Interviewer: The target is the copper chaperone PCu(A)C from Rhodanobacteraceae: MMIRTLPLWLAGLLLVGGAHATQAEHIHASKAWIRLLPGNLPAGAFVALENSGDQPASLHSGQSPAYGEVMLHKSSTEGGMGRMQMVDNMPVPAHGKAALSPGGYHLMLMNAQHPVKVGDTVTIGLQFSDGSVLNTDFIVRPANTIDGSEPPPTPGTDQSGH

The starting minibinder is: DIKRILFFFFEELLDAVEKGDKEEFIELLEDFEEFVEKNIDDPELKKDLKEVMEILKERAKSGKMNTPDFREFFENIFFLLQ

Predicted starting complex, target first:
């Protein structure tokens, strides 16, 4: 006399994908810089992101102790100011690249908590949709900077951001 | 309404950038600078906005007007002033 109970129906739906590492673990940030405007006008933050992971990542926002508010924004080349909008995220494809750039996605930095000066380094925690954070150091550059490829500012030549 | 006037100014400025019309762009910046002088009461904000206008005029005069970063300038300022 044999009674065998087989719990076979438990095995069928346990997921195949297991837990993945965080999005931030696979993101490499480079060429991180901030364009500082005069006074307490909003600054822009820019960075190149490379995703070495097998899964897409999504940059959601940022945070910094230097600024009271950090918002993700996307510029548009179509239409006028009525096309300007804040966005929920910027995708970073699996095994791919994305950038915060002056003509595309960028972070707006508002309400500086203390004076920020050209040549400073400001840390921004880049926040991804899975809740992971990549802390990245941004070099503060003058208002007349067009892109981040220029040499770092030298003391005594900067008149913006005073 | 100041918000509608600012929206109109920024639309005209962006249009001049897209057309590459440096003379129109500089004229619009001078008009905006006069608007700031008359309508913005905060002396620090007024000073800061006028400094930005001078930076943008210098870019236009040097031929660096139609660059991707001009939209970001206007969008950040417009967001602050609305």

Designer: Every structure and effect here is computed by modelling the complex, not measured.

Interviewer: Binder Glu11 hydrogen-bonds to the backbone of target Met81, and binder Glu75 to target Ser75. Is Glu11→Ser + Glu75→Arg predicted to bind worse than the starting design?

Designer: Yes, far worse, with no reliable placement on the target. Either lost bond, or the charge reversal, could be responsible.

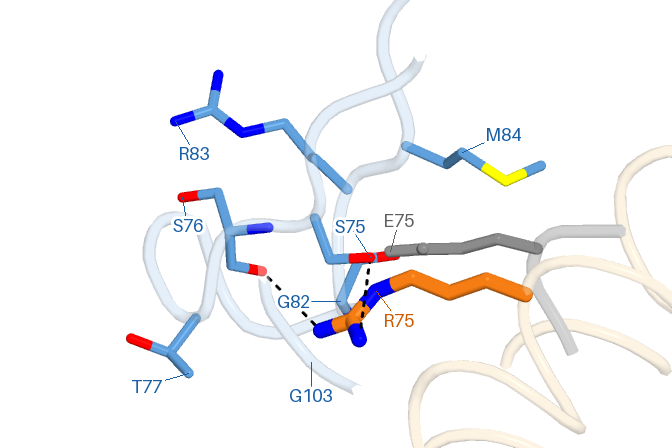
Glu75→Arg near target Ser75 and Met84, with the old side chain gray, the new one orange and target residues blue. The close-ups each come from a single predicted structure, whose polar contacts are dashed; the text follows the consensus of the predictions, so the two can differ.

Interviewer: Binder Glu18 has no regular partner, while Val52 rests against target Pro38. Would you expect Glu18→Lys + Val52→Glu to loosen the hold?

Designer: Yes, sharply, in the model. The complex becomes uncertain, perhaps because a charge sits poorly against proline's nonpolar ring.

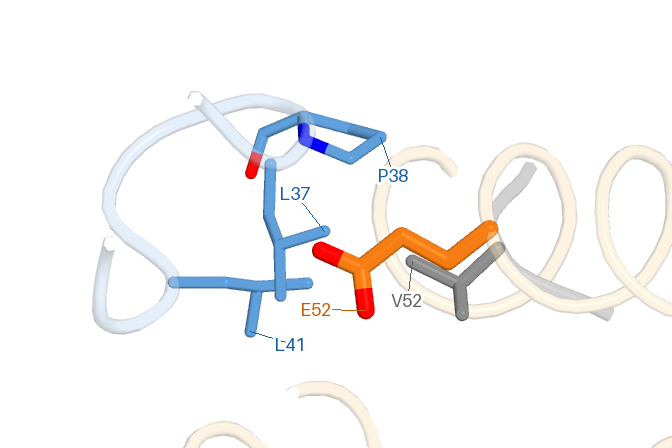
Val52→Glu, overlaid on the earlier pose, near target Leu37, Pro38 and Leu41.

Interviewer: In the binder's fourth helix, Arg71 bonds to target Ser76's backbone and touches Thr77, while Leu80 meets target Leu41 and Pro42. Does Arg71→Gln + Leu80→Ala help or hurt?

Designer: It is predicted to help, and becomes the current lead. Glutamine keeps the backbone bond, and alanine still touches Pro42. Binder Glu72 trades its salt bridge with target Arg35 for a hydrogen bond to His106. Smaller side chains may let the helix settle better, though neither replacement can take sole credit.

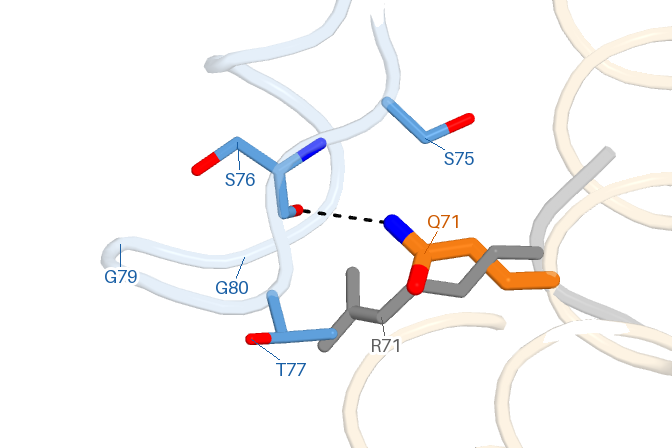
Arg71→Gln near target Ser75, Ser76 and Thr77.

Interviewer: In the first helix, Phe7 lies against target Met81 and Gly82, and Glu11 now bonds to target Gly80's backbone. Does Phe7→Ile + Glu11→Ser do anything to predicted binding?

Designer: Not really, so the lead stays. Both new residues only graze the loop, suggesting these contacts matter little. That casts suspicion on Glu75→Arg in the first mutant.

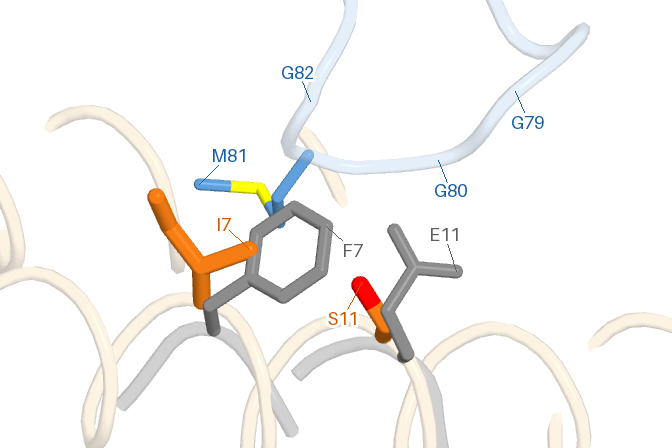
Phe7→Ile + Glu11→Ser beside target Gly80, Met81 and Gly82.

Interviewer: Binder Asp69 forms a salt bridge with target Arg35, and Gln71 bonds to target Ser76. Characterise the computed effect of Asp69→Arg + Gln71→Met.

Designer: Very unfavourable, and no dependable pose emerges. Arginine would likely repel Arg35, and methionine's side chain cannot donate the hydrogen bond.

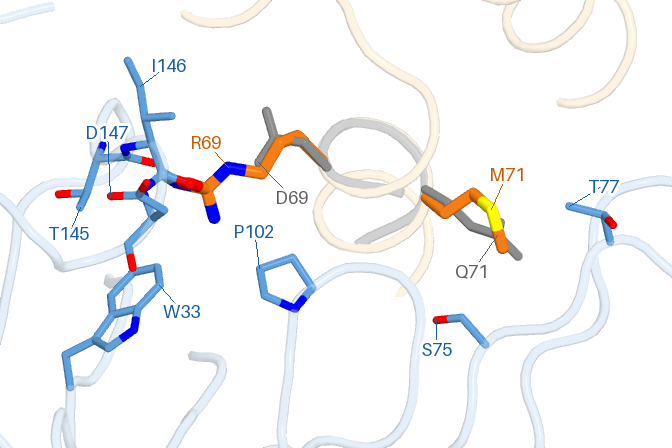
Asp69→Arg + Gln71→Met with target Trp33, Ser75, Pro102 and Ile146.

Interviewer: In the third helix, Leu45 brushes target Leu41 and Leu49 sits against it. How would you describe the predicted impact of Leu45→Gly + Leu49→Ala?

Designer: Negative, most likely. Glycine loses contact and alanine hardly reaches, although binder Val52 now meets Leu41. Less hydrophobic cover, or a helix loosened by glycine, could explain it.

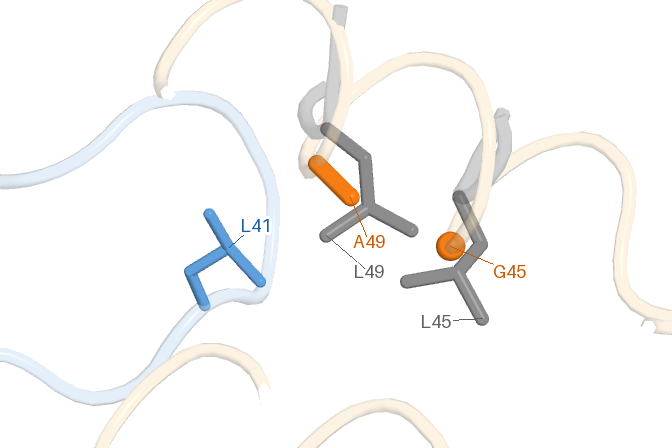
Leu45→Gly + Leu49→Ala beside target Leu41.

Interviewer: Binder Phe73 touches target Arg35, Leu37 and Ala143, and Phe74 touches target Met81. Is Phe73→Leu + Phe74→Tyr modelled as binding worse than the current lead?

Designer: No, about the same, and it is set aside. Leucine retains Arg35 and Leu37, while tyrosine shifts to target Met84. Position 73 apparently needs no aromatic ring.

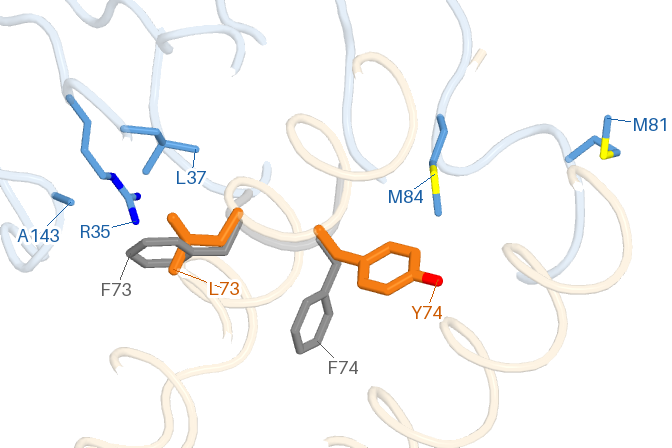
Phe73→Leu + Phe74→Tyr among target Arg35, Leu37, Met81 and Met84.

Interviewer: Leu49 covers target Leu41, and Glu75 hydrogen-bonds to target Ser75 and His106. Would you expect Leu49→Glu + Glu75→Arg to weaken the grip?

Designer: Yes, a large loss is predicted, with no trustworthy pose. Arginine cannot accept hydrogen bonds as glutamate does, and a charge at 49 would face a hydrophobic partner.

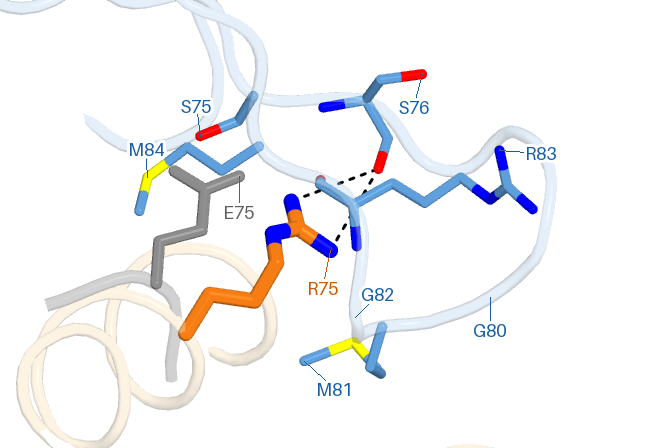
Glu75→Arg near target Ser75, Ser76 and Met84.

Interviewer: Phe7 contacts target Met81 and Gly82, and Ile55 contacts target Ala143 and Asn144. Does Phe7→Glu + Ile55→Ala help or hurt?

Designer: It hurts greatly in the prediction, leaving the binder's position unresolved. Isoleucine was tolerated at 7, so lost bulk at 55 is a plausible cause, but a charge at 7 could also be.

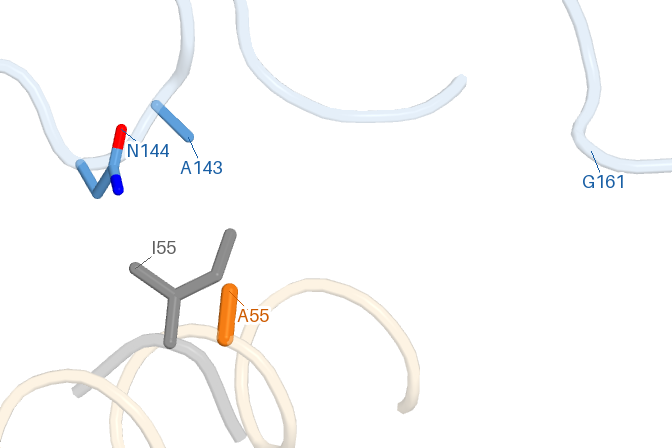
Ile55→Ala near target Ala143 and Asn144.

Interviewer: Binder Glu72 lies against target Arg35, Phe46 and Pro102, and both it and Glu75 bond to target His106. Does Glu72→Arg + Glu75→Asn change predicted binding at all?

Designer: Yes, it weakens it drastically, and no convincing complex forms. Arginine would put like charges together at Arg35, and the shorter asparagine may miss glutamate's partners.

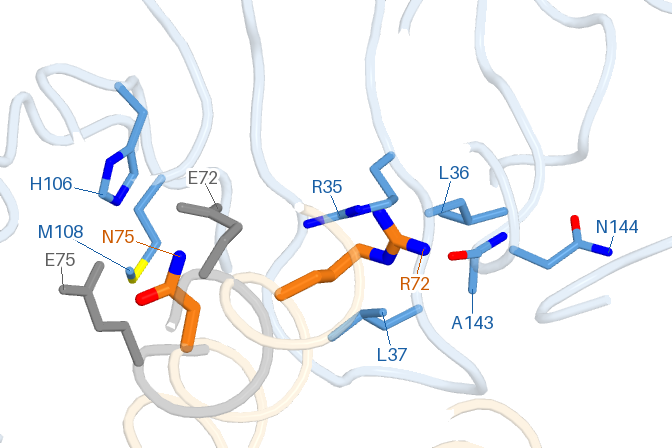
Glu72→Arg + Glu75→Asn, overlaid on the earlier pose, near target Arg35, His106 and Met108.

Interviewer: Phe78 touches target Met84, and Phe79 touches target His73, Met84 and Met108. Characterise the modelled effect of Phe78→Tyr + Phe79→Asn.

Designer: Neutral, so the lead is unchanged. Tyrosine keeps Met84, while asparagine retains only Met108. The ring at 79 seems dispensable despite its contacts.

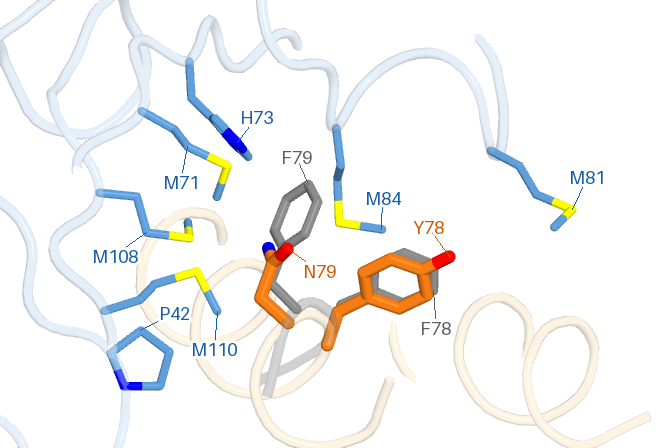
Phe78→Tyr + Phe79→Asn near target His73, Met84 and Met108.

Interviewer: Glu11 bonds to target Gly80's backbone, and Glu51 leans on target Pro38. How would you describe the expected impact of Glu11→His + Glu51→Ala?

Designer: Negligible, most likely, and neither is kept. Histidine makes no lasting contact, again suggesting that bond is optional. Alanine still meets Pro38, now joined by binder Ile55.

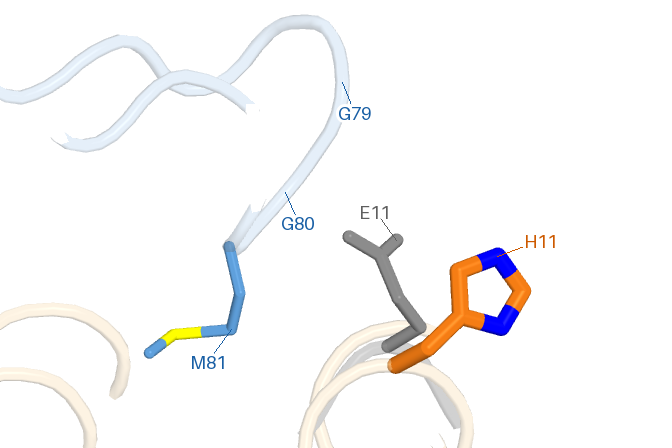
Glu11→His beside target Gly79, Gly80 and Met81.

Interviewer: Thr67 has no consistent target contact, while Asn76 touches target Leu37 and Met108. Is Thr67→Gly + Asn76→Trp predicted to be a poorer binder?

Designer: Yes, it is worse. Tryptophan adds target Arg35, Gly44 and Phe46, and glycine stays out of contact, so the contacts alone don't explain the drop. The ring may crowd the site, or glycine may destabilise the helix.

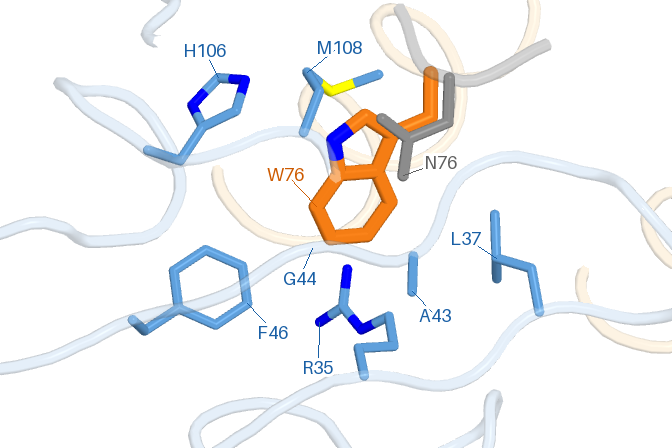
Asn76→Trp among target Arg35, Leu37, Phe46 and Met108.

Interviewer: Phe74 meets target Met81, and Glu75 bonds to target Ser75 and His106. Would you expect Phe74→Val + Glu75→Phe to loosen the hold?

Designer: Yes, severely: the model cannot place the binder with confidence. Phenylalanine cannot make those bonds. Every mutant lacking Glu75 has fared this way, which suggests it is an anchor, although each carried a second replacement.

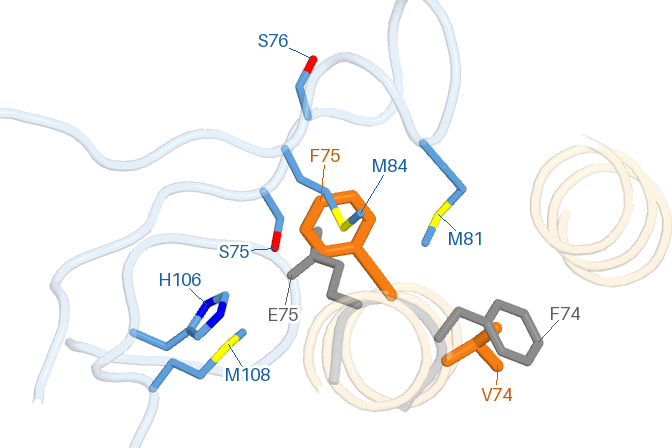
Phe74→Val + Glu75→Phe, overlaid on the earlier pose, near target Ser75, Met81 and His106.

Interviewer: Asp69 has a salt bridge and a backbone hydrogen bond with target Arg35, and Phe79 touches target His73, Met84 and Met108. Does Asp69→Glu + Phe79→Gly help or hurt?

Designer: It hurts predicted binding. Glutamate keeps the bridge but the backbone bond goes, glycine only skims the target, and binder Glu72 leaves target His106. Since asparagine was tolerated at 79, I suspect glycine's flexibility or the longer acid more than the missing ring.

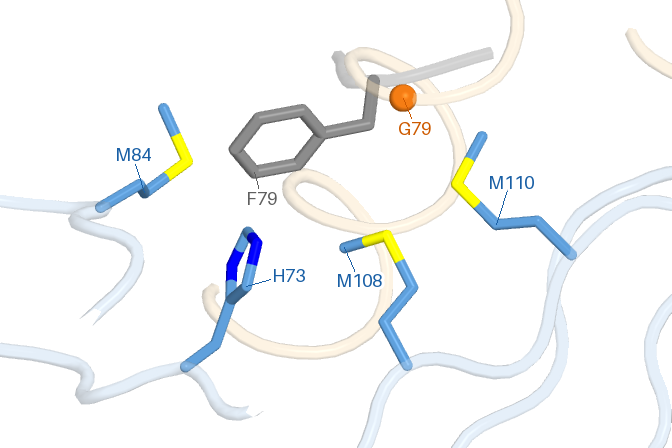
Phe79→Gly near target His73, Met84, Met108 and Met110.

Interviewer: Ile55 sits against target Ala143 and Asn144, and Ala80 against target Pro42. Does Ile55→Tyr + Ala80→Phe do anything to computed binding?

Designer: Yes, it weakens it greatly, and no credible pose remains. Either ring may be too bulky, which would fit the earlier gain when position 80 shrank.

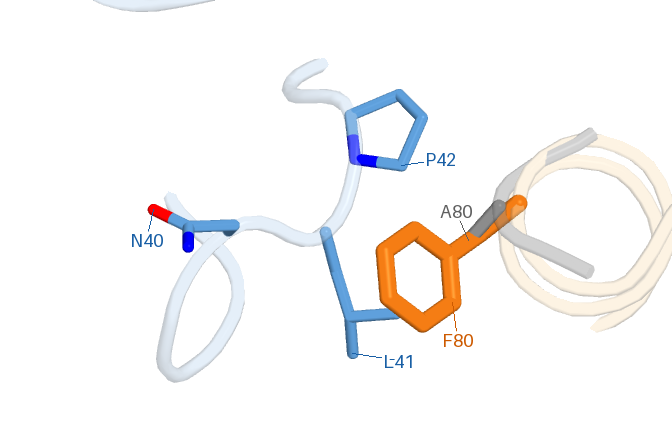
Ala80→Phe beside target Asn40, Leu41 and Pro42.

Interviewer: Binder Arg59 bonds to target Thr145's backbone and lies close to target Arg35. Asn66, in a loop, has no stable partner. Characterise the predicted effect of Arg59→Met + Asn66→Thr.

Designer: Strongly favourable, and this becomes the current lead. Methionine nestles against target Asn144 and Ile146, and threonine just reaches Ile146. Binder Pro68 gains target Pro102, and Asp69 adds packing against Arg35. Swapping charge repulsion for nonpolar contact probably outweighs the lost bond, though threonine may contribute.

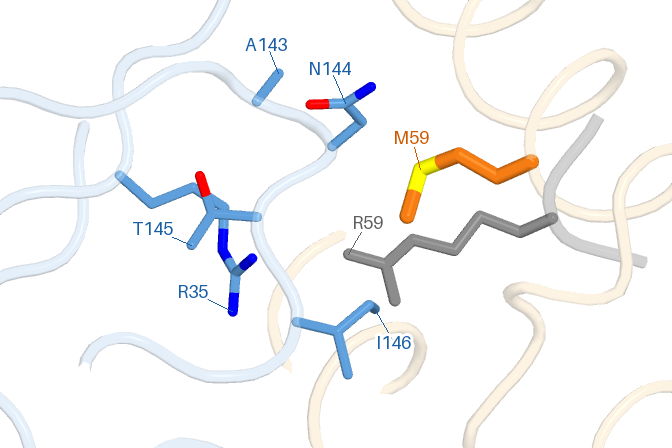
Arg59→Met near target Arg35, Asn144, Thr145 and Ile146.

Interviewer: Met59 touches target Asn144 and Ile146. Glu72 now forms a salt bridge with target Arg35 and contacts Phe46 and His106. How would you describe the modelled impact of Met59→Tyr + Glu72→Gly?

Designer: Strongly negative, most likely. Tyrosine keeps only Asn144, and glycine merely grazes target Arg35 and Gly103. Losing both the salt bridge and the Ile146 contact could account for it.

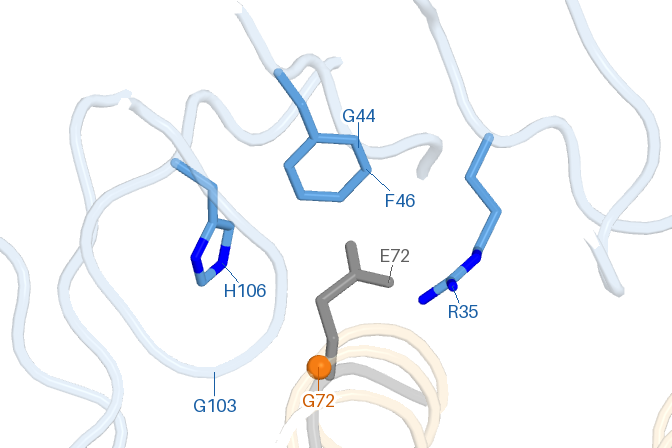
Glu72→Gly near target Arg35, Phe46, Gly103 and His106.

Interviewer: Which design comes out best overall?

Designer: The one carrying Arg59→Met + Asn66→Thr + Arg71→Gln + Leu80→Ala, predicted to bind far better than the start: DIKRILFFFFEELLDAVEKGDKEEFIELLEDFEEFVEKNIDDPELKKDLKEVMEILKEMAKSGKMTTPDFQEFFENIFFALQ

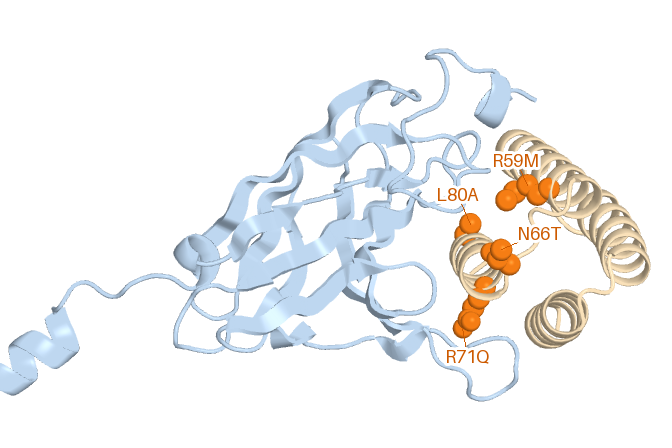
The final complex, with the target pale blue, the binder pale orange and side chains that differ from the start as orange spheres.

Interviewer: What does this target want from a binder?

Designer: The replacements came in pairs, so single positions are inferences. The predictions favour an acidic fourth helix: Asp69 and Glu72 facing target Arg35, and Glu75 bonding to target Ser75. Alongside them, they favour Gln71 for target Ser76's backbone and a small residue at 80 against target Pro42.

In the third helix, they favour aliphatic side chains: Leu49 and Val52 toward target Pro38 and Leu41, Ile55 by target Ala143, and Met59 against target Asn144 and Ile146, with Thr66 nearby. Binder positions 11, 51, 73 and 78 tolerated the replacements tried, as did 7 with isoleucine and 79 with asparagine.

They disfavour positive charge near target Arg35, replacing Glu75, charges on the hydrophobic contacts, glycine in the helices, and large rings at binder positions 55, 59, 76 and 80.